The target is a sortase family protein from Gordonia, or possibly one domain of it.

Target sequence: MATEAAAPVELTARGGRAHVDPVATDAGGALIPPTSVARLGWWVDSALPGSGRGTVVITGHIDDSTQGTGFAARFAGMRPGERVTVTTAGGGPVDYRITRVDETDKASGEGSGGLPVAELNRQDGVETLALVTCGGPFIGPPLGYRDNIIAWATRA

Starting minibinder sequence: QVFEDEEELEAFLDQLVGNSFEEVKEILKEMGASEEEVYVAMLKWAMIRKEKGVEPRKLVLADL

The predicted pose of the binder on its target:
């Protein structure tokens, strides 16, 4: 399927759909998901779905004390082979399949909070989808959840 | 409506490719843009930056 690369607007996975907002890193280089736990954020400096290259980064809050469980809670339970569909501004679907789900203790990273920043920042190579949220036990402020969770996927 | 058509919006955003995401968003809000208008504009702004080859900002930390 030849789909023109375009910004994502919706993500479908695990029986649900979420709107995708553009998001950016703050001045300190941290990626901030949308405030609503029902929504996801596409990191605007990451790759475009459908481009054939780079890492497309979509993030969301796993939950919030006032709002409850977020759409991104699904990321932790994903298994290899599961389909994820990104609907783009051009209207076409871009399909991915999960290859692995990584859970990494935030304290184990060398200043990155356990995130594989080189891979998340990658602009070239095989088009890859990274679905990013937090997880593991809740350990309170300042970290909140102990772990970062990334569900990785490649074009289907 | 803040912009009459897509061409007017794109011309405005083209002048802001050097601004931060937050700055552009706040400028649009100060101009009276609705949530939907800001959403559409920020997507277009991101695309314009990529078309112009603006250096991507780097992610260095987990979320705050």
């Amino acid at each position: 399927m030849a789909t023109e690369a375009a910004a994502p607007v919706e993500l479908t996975a695990r029986g649900g759909r979420a709107h995708v907002d553009p998001v950016a890193t703050d001045a300190g280089g941290a990626l901030i998901p949308p405030t609503s736990v029902a929504r996801l954020g596409w990191w605007v400096d990451s790759a475009l779905p459908g481009s054939g290259r780079g890492t497309v980064v979509i993030t969301g809050h796993i939950d919030d004390s006032t709002q409850g469980t977020g759409f991104a809670a699904r990321f932790a339970g994903m298994r290899p082979g599961e389909r994820v569909t990104v609907t783009t501004a051009g209207g076409g679907p871009v399909d991915y399949r999960i290859t692995r789900v990584d859970e990494t203790d935030k304290a184990s990273g060398e200043g990155s909070g356990g995130l594989p920043v080189a891979e998340l920042n990658r602009q070239d190579g095989v088009e890859t989808l990274a679905l990013v949220t937090c997880g593991g036990p809740f350990i309170g402020p300042p970290l909140g959840y102990r772990d970062n969770i990334i569900a990785w996927a490649t074009r289907a | 409506q803040v912009f009459e058509d897509e061409e007017e919006l794109e011309a405005f955003l083209d002048q802001l490719v050097g601004n931060s995401f937050e700055e552009v968003k706040e400028i649009l809000k100060e101009m009276g843009a609705s949530e939907e208008e800001v959403y559409v504009a920020m997507l277009k702004w991101a695309m314009i930056r990529k078309e112009k080859g603006v250096e991507p900002r780097k992610l260095v930390l987990a979320d705050l």

All structures and binding effects described here came from computer prediction, not from measurement.

In the first round, Glu22Ala + Met47Phe + Pro56Tyr was predicted to bind far worse than the starting design, which remained the parent sequence. Binder Met47, in the third helix, had rested against target Leu48, and Pro56, in the tail, against target Asp45 and Gln123. Glu22 had no stable partner. The variant could not be placed reliably, leaving no single swap to blame.

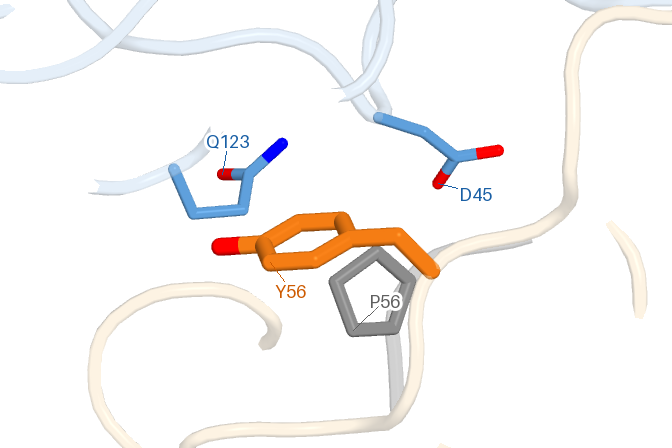
Pro56Tyr near target Asp45 and Gln123, with the old side chain gray, the new one orange and target residues blue. Each close-up shows one of several predicted models, with close polar atoms joined by dashes; the text follows the consensus of the predictions, so the two can differ.

Phe21Val + Glu22His + Tyr39Leu also underperformed badly in silico, with no dependable binding mode. Binder Phe21, in the second helix, had covered target Pro22, Val23, Ala24 and Val44, while Tyr39, in the third, had leaned on the same proline. Shrinking both aromatic residues may have left this patch poorly covered.

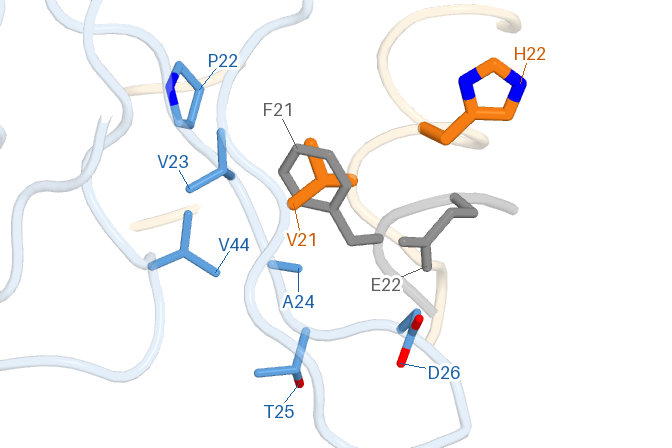
Phe21Val + Glu22His beside target Pro22, Val23, Ala24 and Val44.

Asp63Asn was predicted to be harmless but no improvement, and was not kept. The tail aspartate had only grazed target Ala30, Leu31 and Pro33, and the asparagine brushed Lys106 and Leu143 just as lightly. Its charge apparently mattered little here.

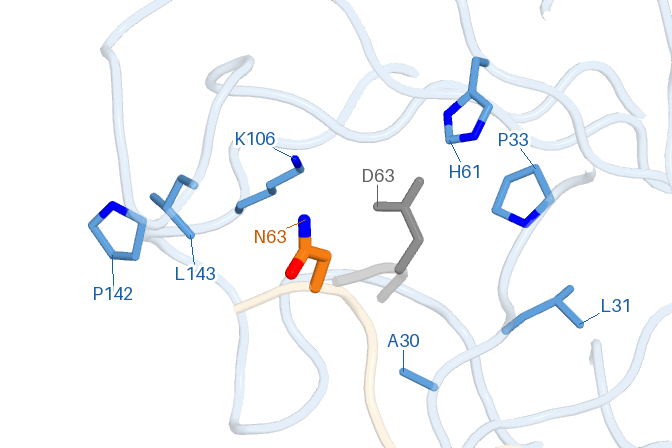
Asp63Asn among target Ala30, Leu31, Pro33, Lys106 and Leu143.

Ala46Trp was predicted to be very harmful. Binder Ala46, in the third helix, had fitted against target Trp42 and Val44, and with tryptophan no credible complex emerged. The indole probably needed more room than lay between helix and target.

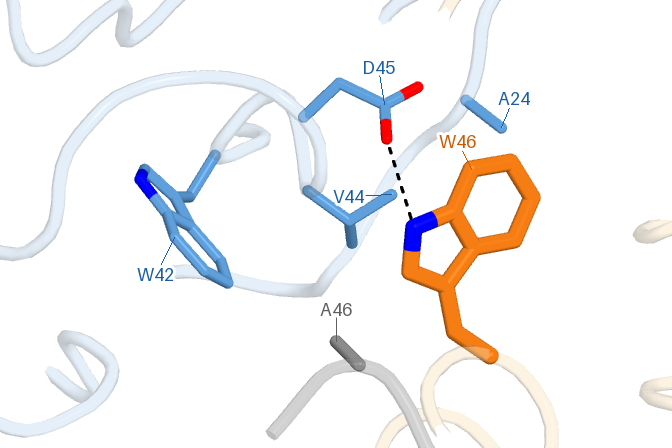
Ala46Trp facing target Trp42 and Val44.

Val60Lys left predicted binding about the same and was set aside. Either tail residue lay against target Gly29 and hydrogen-bonded to it backbone to backbone, although binder Leu59 lost touch with target Thr25. A main-chain interaction would explain the tolerance of such different side chains.

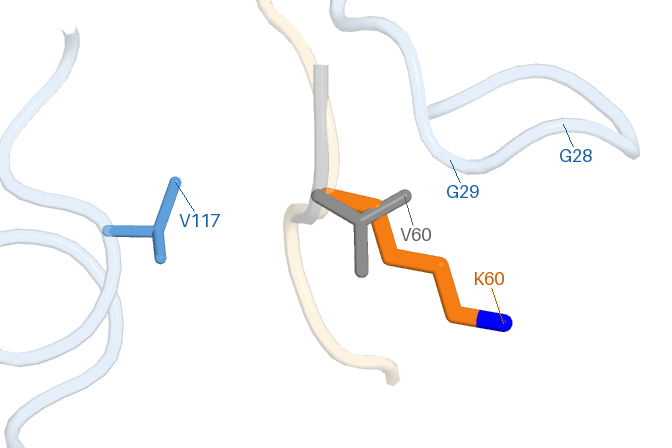
Val60Lys next to target Gly28 and Gly29.

Tyr39Arg performed on a par with the parent sequence in silico and was not adopted. The arginine gave up packing on target Pro22 for a salt bridge with Asp21, and binder Leu43 picked up target Ala7 and Trp42. However, the new positive charge sat near the target's own Arg39, which may have offset the gains.

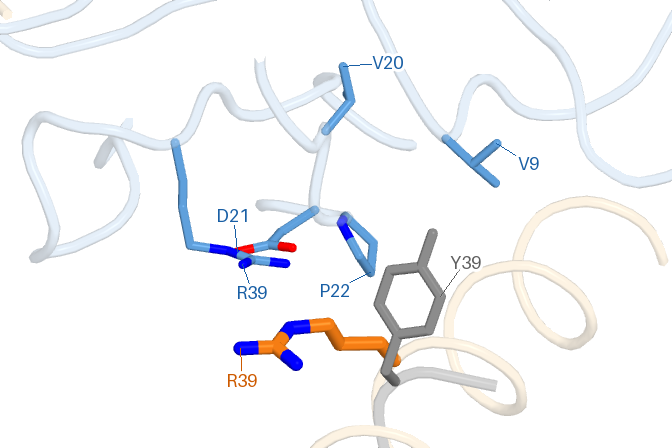
Tyr39Arg near target Asp21, Pro22 and Arg39.

Leu64Ile was predicted to be neutral, so leucine stayed. This terminal residue had no lasting contact, and isoleucine merely skimmed target His61, Lys106 and Cys134.

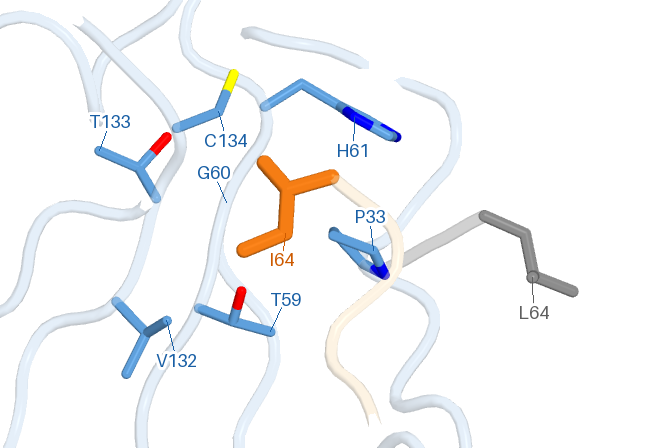
Leu64Ile near target His61 and Cys134, with the old binder overlaid on the new pose.

The next round, Met42Arg + Lys58Asn + Val60Phe, was predicted to bind much worse. Binder Arg42 kept methionine's contact with target Pro22 and added Val23, but Asn58 scarcely reached target Asn121, where lysine had packed, and Phe60 lacked the backbone bond to Gly29. Binder Phe21 also came away from target Pro22, Val23 and Val44. These losses plausibly outweighed new contacts elsewhere, though no swap was isolated.

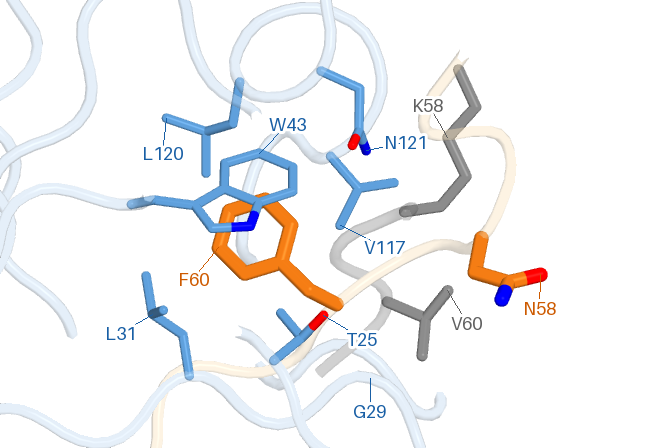
Val60Phe + Lys58Asn near target Gly29 and Asn121.

Phe21Pro alone underperformed by a wide margin in silico. Of the target patch that phenylalanine had covered, proline touched only Ala24, and new hydrogen bonds from binder Tyr39 and Arg57 did not compensate. Lost nonpolar coverage was a likely cause, and proline may also have strained the helix.

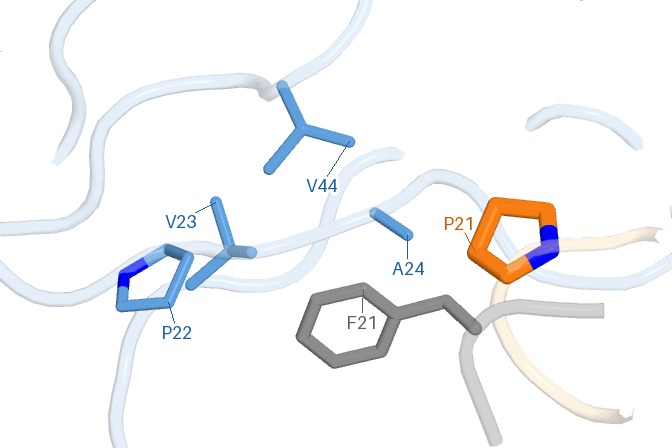
Phe21Pro beside target Pro22, Val23, Ala24 and Val44.

Leu61Gly was predicted to bind better and became the parent sequence. Leucine had packed on target Ala30 and paired its backbone with Gly29. Glycine gave up the packing, kept the pairing and extended it to target Leu31, while binder Leu64 settled onto target Pro33. Removing the side chain may have let the tail lie more comfortably along this loop.

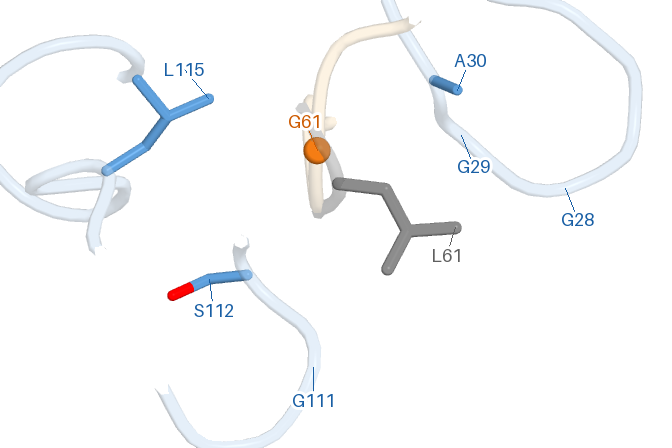
Leu61Gly alongside target Gly29 and Ala30.

Glu22Gln + Leu43Ile + Leu59Met outperformed that design in silico, and all three swaps joined Gly61 in the parent sequence. Binder Gln22 hydrogen-bonded to the backbone of target Thr25, where glutamate had found no steady partner. Ile43 packed on target Pro22 as leucine had, though binder Met42 lost that contact. Met59 retained target Leu31, Trp43 and the backbone bond to Asn121, exchanging Thr25 and Val117 for Leu120. This round could not apportion the credit.

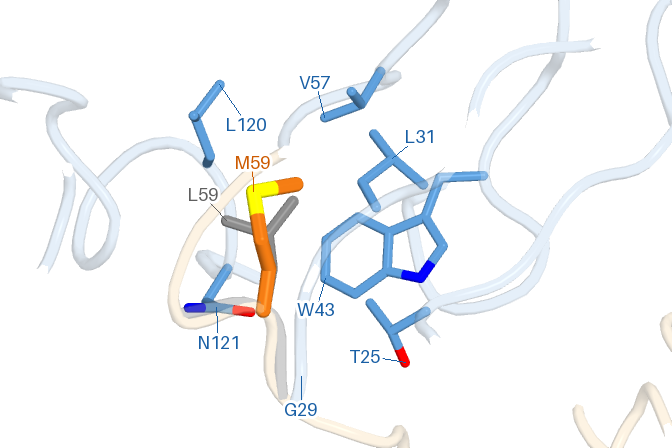
Leu59Met among target Thr25, Leu31, Trp43, Leu120 and Asn121.

Pro56Arg + Met59Leu + Gly61Leu was predicted to do great harm. Binder Arg56 still met target Asp45 and Gln123, and Leu59 traded target Leu120 for Thr25. Leu61 packed on target Ala30 and Ser112 while keeping the backbone bonds to Gly29 and Leu31, so these did not strictly require glycine. Binder Ala46 lost its packing on target Trp42, and Arg57 on Asp45, hinting at a poorer fit where helix meets tail.

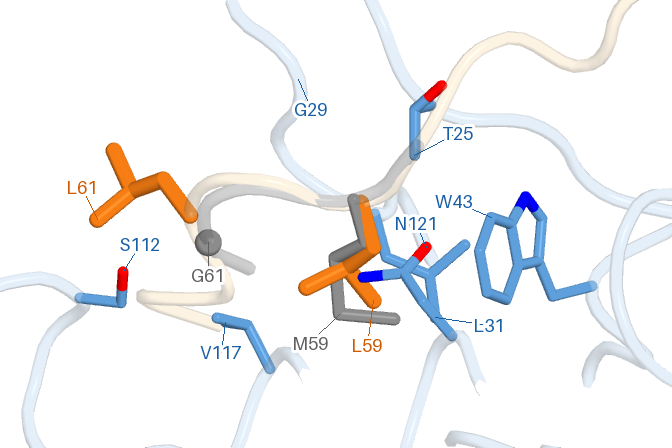
Met59Leu + Gly61Leu near target Leu31, Trp43 and Ser112.

Met59Leu by itself made no appreciable predicted difference, and methionine stayed. Leucine again touched target Thr25 instead of Leu120 while holding Leu31, Trp43 and Asn121. Either aliphatic residue seemed to suit this pocket, suggesting that the earlier gain came from Gln22, Ile43 or both, and the preceding loss from Arg56, Leu61 or both.

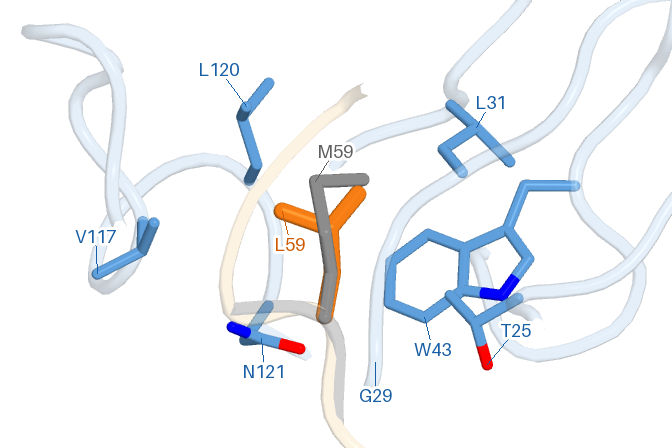
Met59Leu among target Thr25, Leu31, Trp43, Leu120 and Asn121.

Phe21Leu + Tyr39Ser + Met59Lys was predicted to bind far worse, and the binder shifted on the target. Leu21 preserved phenylalanine's partners, but Ser39 left target Pro22 and hardly reached Asp21. Lys59 lost target Leu31, Trp43, Leu120 and the backbone bond, merely resting on Asn121. A charge was probably unwelcome in this nonpolar pocket, although the other swaps may have contributed.

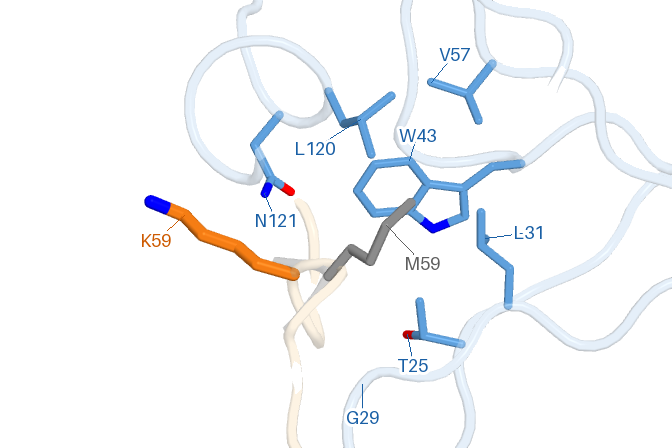
Met59Lys near target Leu31, Trp43, Leu120 and Asn121.

Gln22Leu + Tyr39Leu + Met59Phe underperformed the parent sequence in silico. Binder Leu22, lacking a polar side chain, lost the bond to target Thr25, while Leu39 packed on target Asp21 and Pro22. Phe59 added target Leu115 and Val117, yet binder Asp63 lost the backbone bond to target Leu31 and packing on Ile32 that it had made in the parent sequence. Fuller packing in the pocket may have come at the expense of the tail's far end.

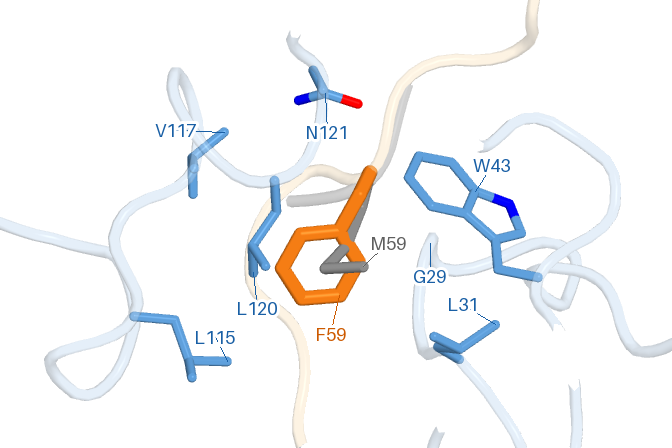
Met59Phe among target Leu31, Trp43, Leu115, Val117 and Leu120.

Pro56Lys was predicted to be severely harmful. Lysine kept proline's contacts with target Asp45 and Gln123, and only the packing of binder Lys58 on target Asn121 disappeared. The contacts hardly explained so large a drop. Proline's rigid ring may have oriented the tail, which would also fit the poor showing of the tyrosine and arginine variants.

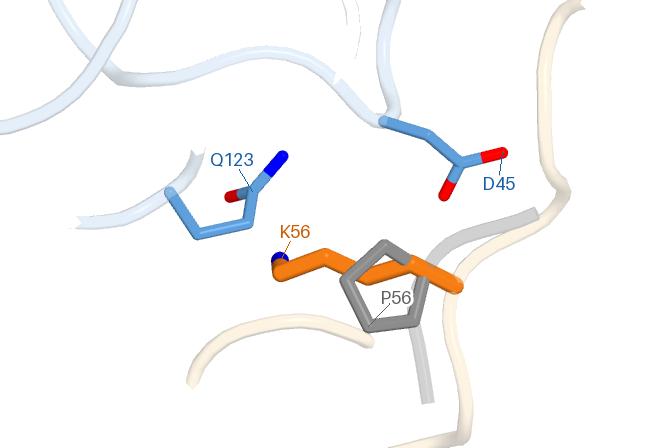
Pro56Lys beside target Asp45 and Gln123.

Phe21Trp + Gln22His + Arg57Leu was predicted to bind worse. Binder His22 preserved the bond to target Thr25, and Leu57 kept arginine's backbone bond and packing with target Asp45, though without a complementary charge. Trp21 missed target Val23, and binder Ala46 lost target Trp42. The larger ring or the missing charge could have been responsible.

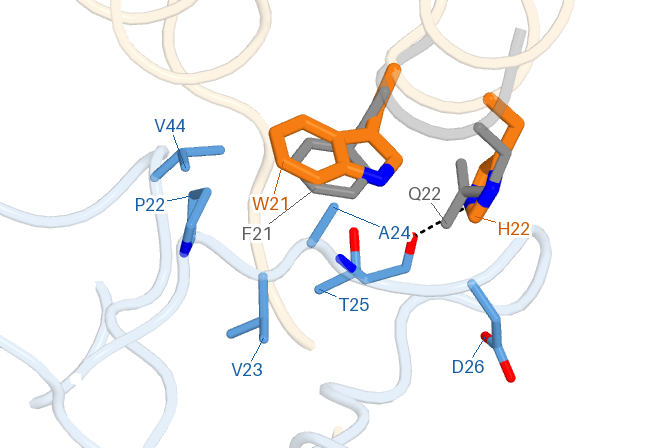
Phe21Trp + Gln22His near target Pro22, Val23, Thr25 and Val44.

Lys50Leu + Pro56Lys + Asp63Phe underperformed heavily in silico. Binder Lys50, in the third helix, had packed on target Trp42 and Leu48 and hydrogen-bonded to the backbone of Val44 and Ser46, but leucine kept only Leu48. Lys56 gained hydrogen bonds to target Ser46 and Gln123. Phe63 packed on target Leu31, Pro33, Thr59 and Val132 but gave up Ile32 and the backbone bond to Leu31. Since Pro56Lys alone had been so costly, the other swaps could not be judged separately.

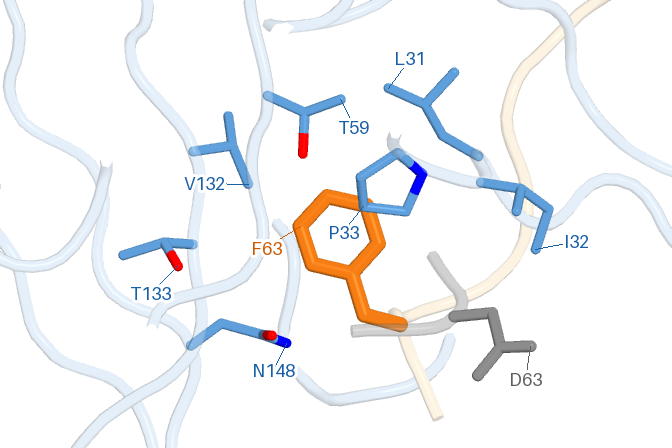
Asp63Phe among target Leu31, Ile32, Pro33, Thr59 and Val132.

The best design overall carried Glu22Gln + Leu43Ile + Leu59Met + Leu61Gly. It was predicted to bind far better than the start, with a confidently modelled interface.

Final sequence: QVFEDEEELEAFLDQLVGNSFQEVKEILKEMGASEEEVYVAMIKWAMIRKEKGVEPRKMVGADL

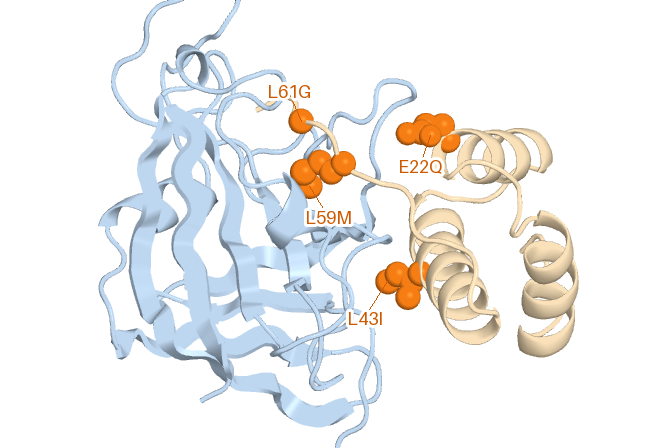
The whole final complex, with the target pale blue, the binder pale orange and side chains differing from the start as orange spheres.

On the binder's helices, the predictions favored phenylalanine at 21 over target Pro22 to Ala24 and Val44, with nonpolar support from 43, and a small residue at 46 against target Trp42 and Val44. Position 39 accepted tyrosine or arginine, and a hydrogen-bonding side chain at 22 possibly helped at target Thr25. Binder Met47, Arg49 and Lys50 engaged the target from Trp42 to Leu48, Arg49 through a salt bridge with Asp45, but none was varied alone.

In the tail, the predictions favored proline at 56, methionine or leucine at 59 against target Leu31 and Trp43, and glycine at 61, with the main chain of 60, 61 and 63 bonded to target Gly29 and Leu31. They argued against bulk at 46, proline at 21 and replacing Pro56, and less directly against a charge at 59 or anything that loosened the tail's backbone pairing.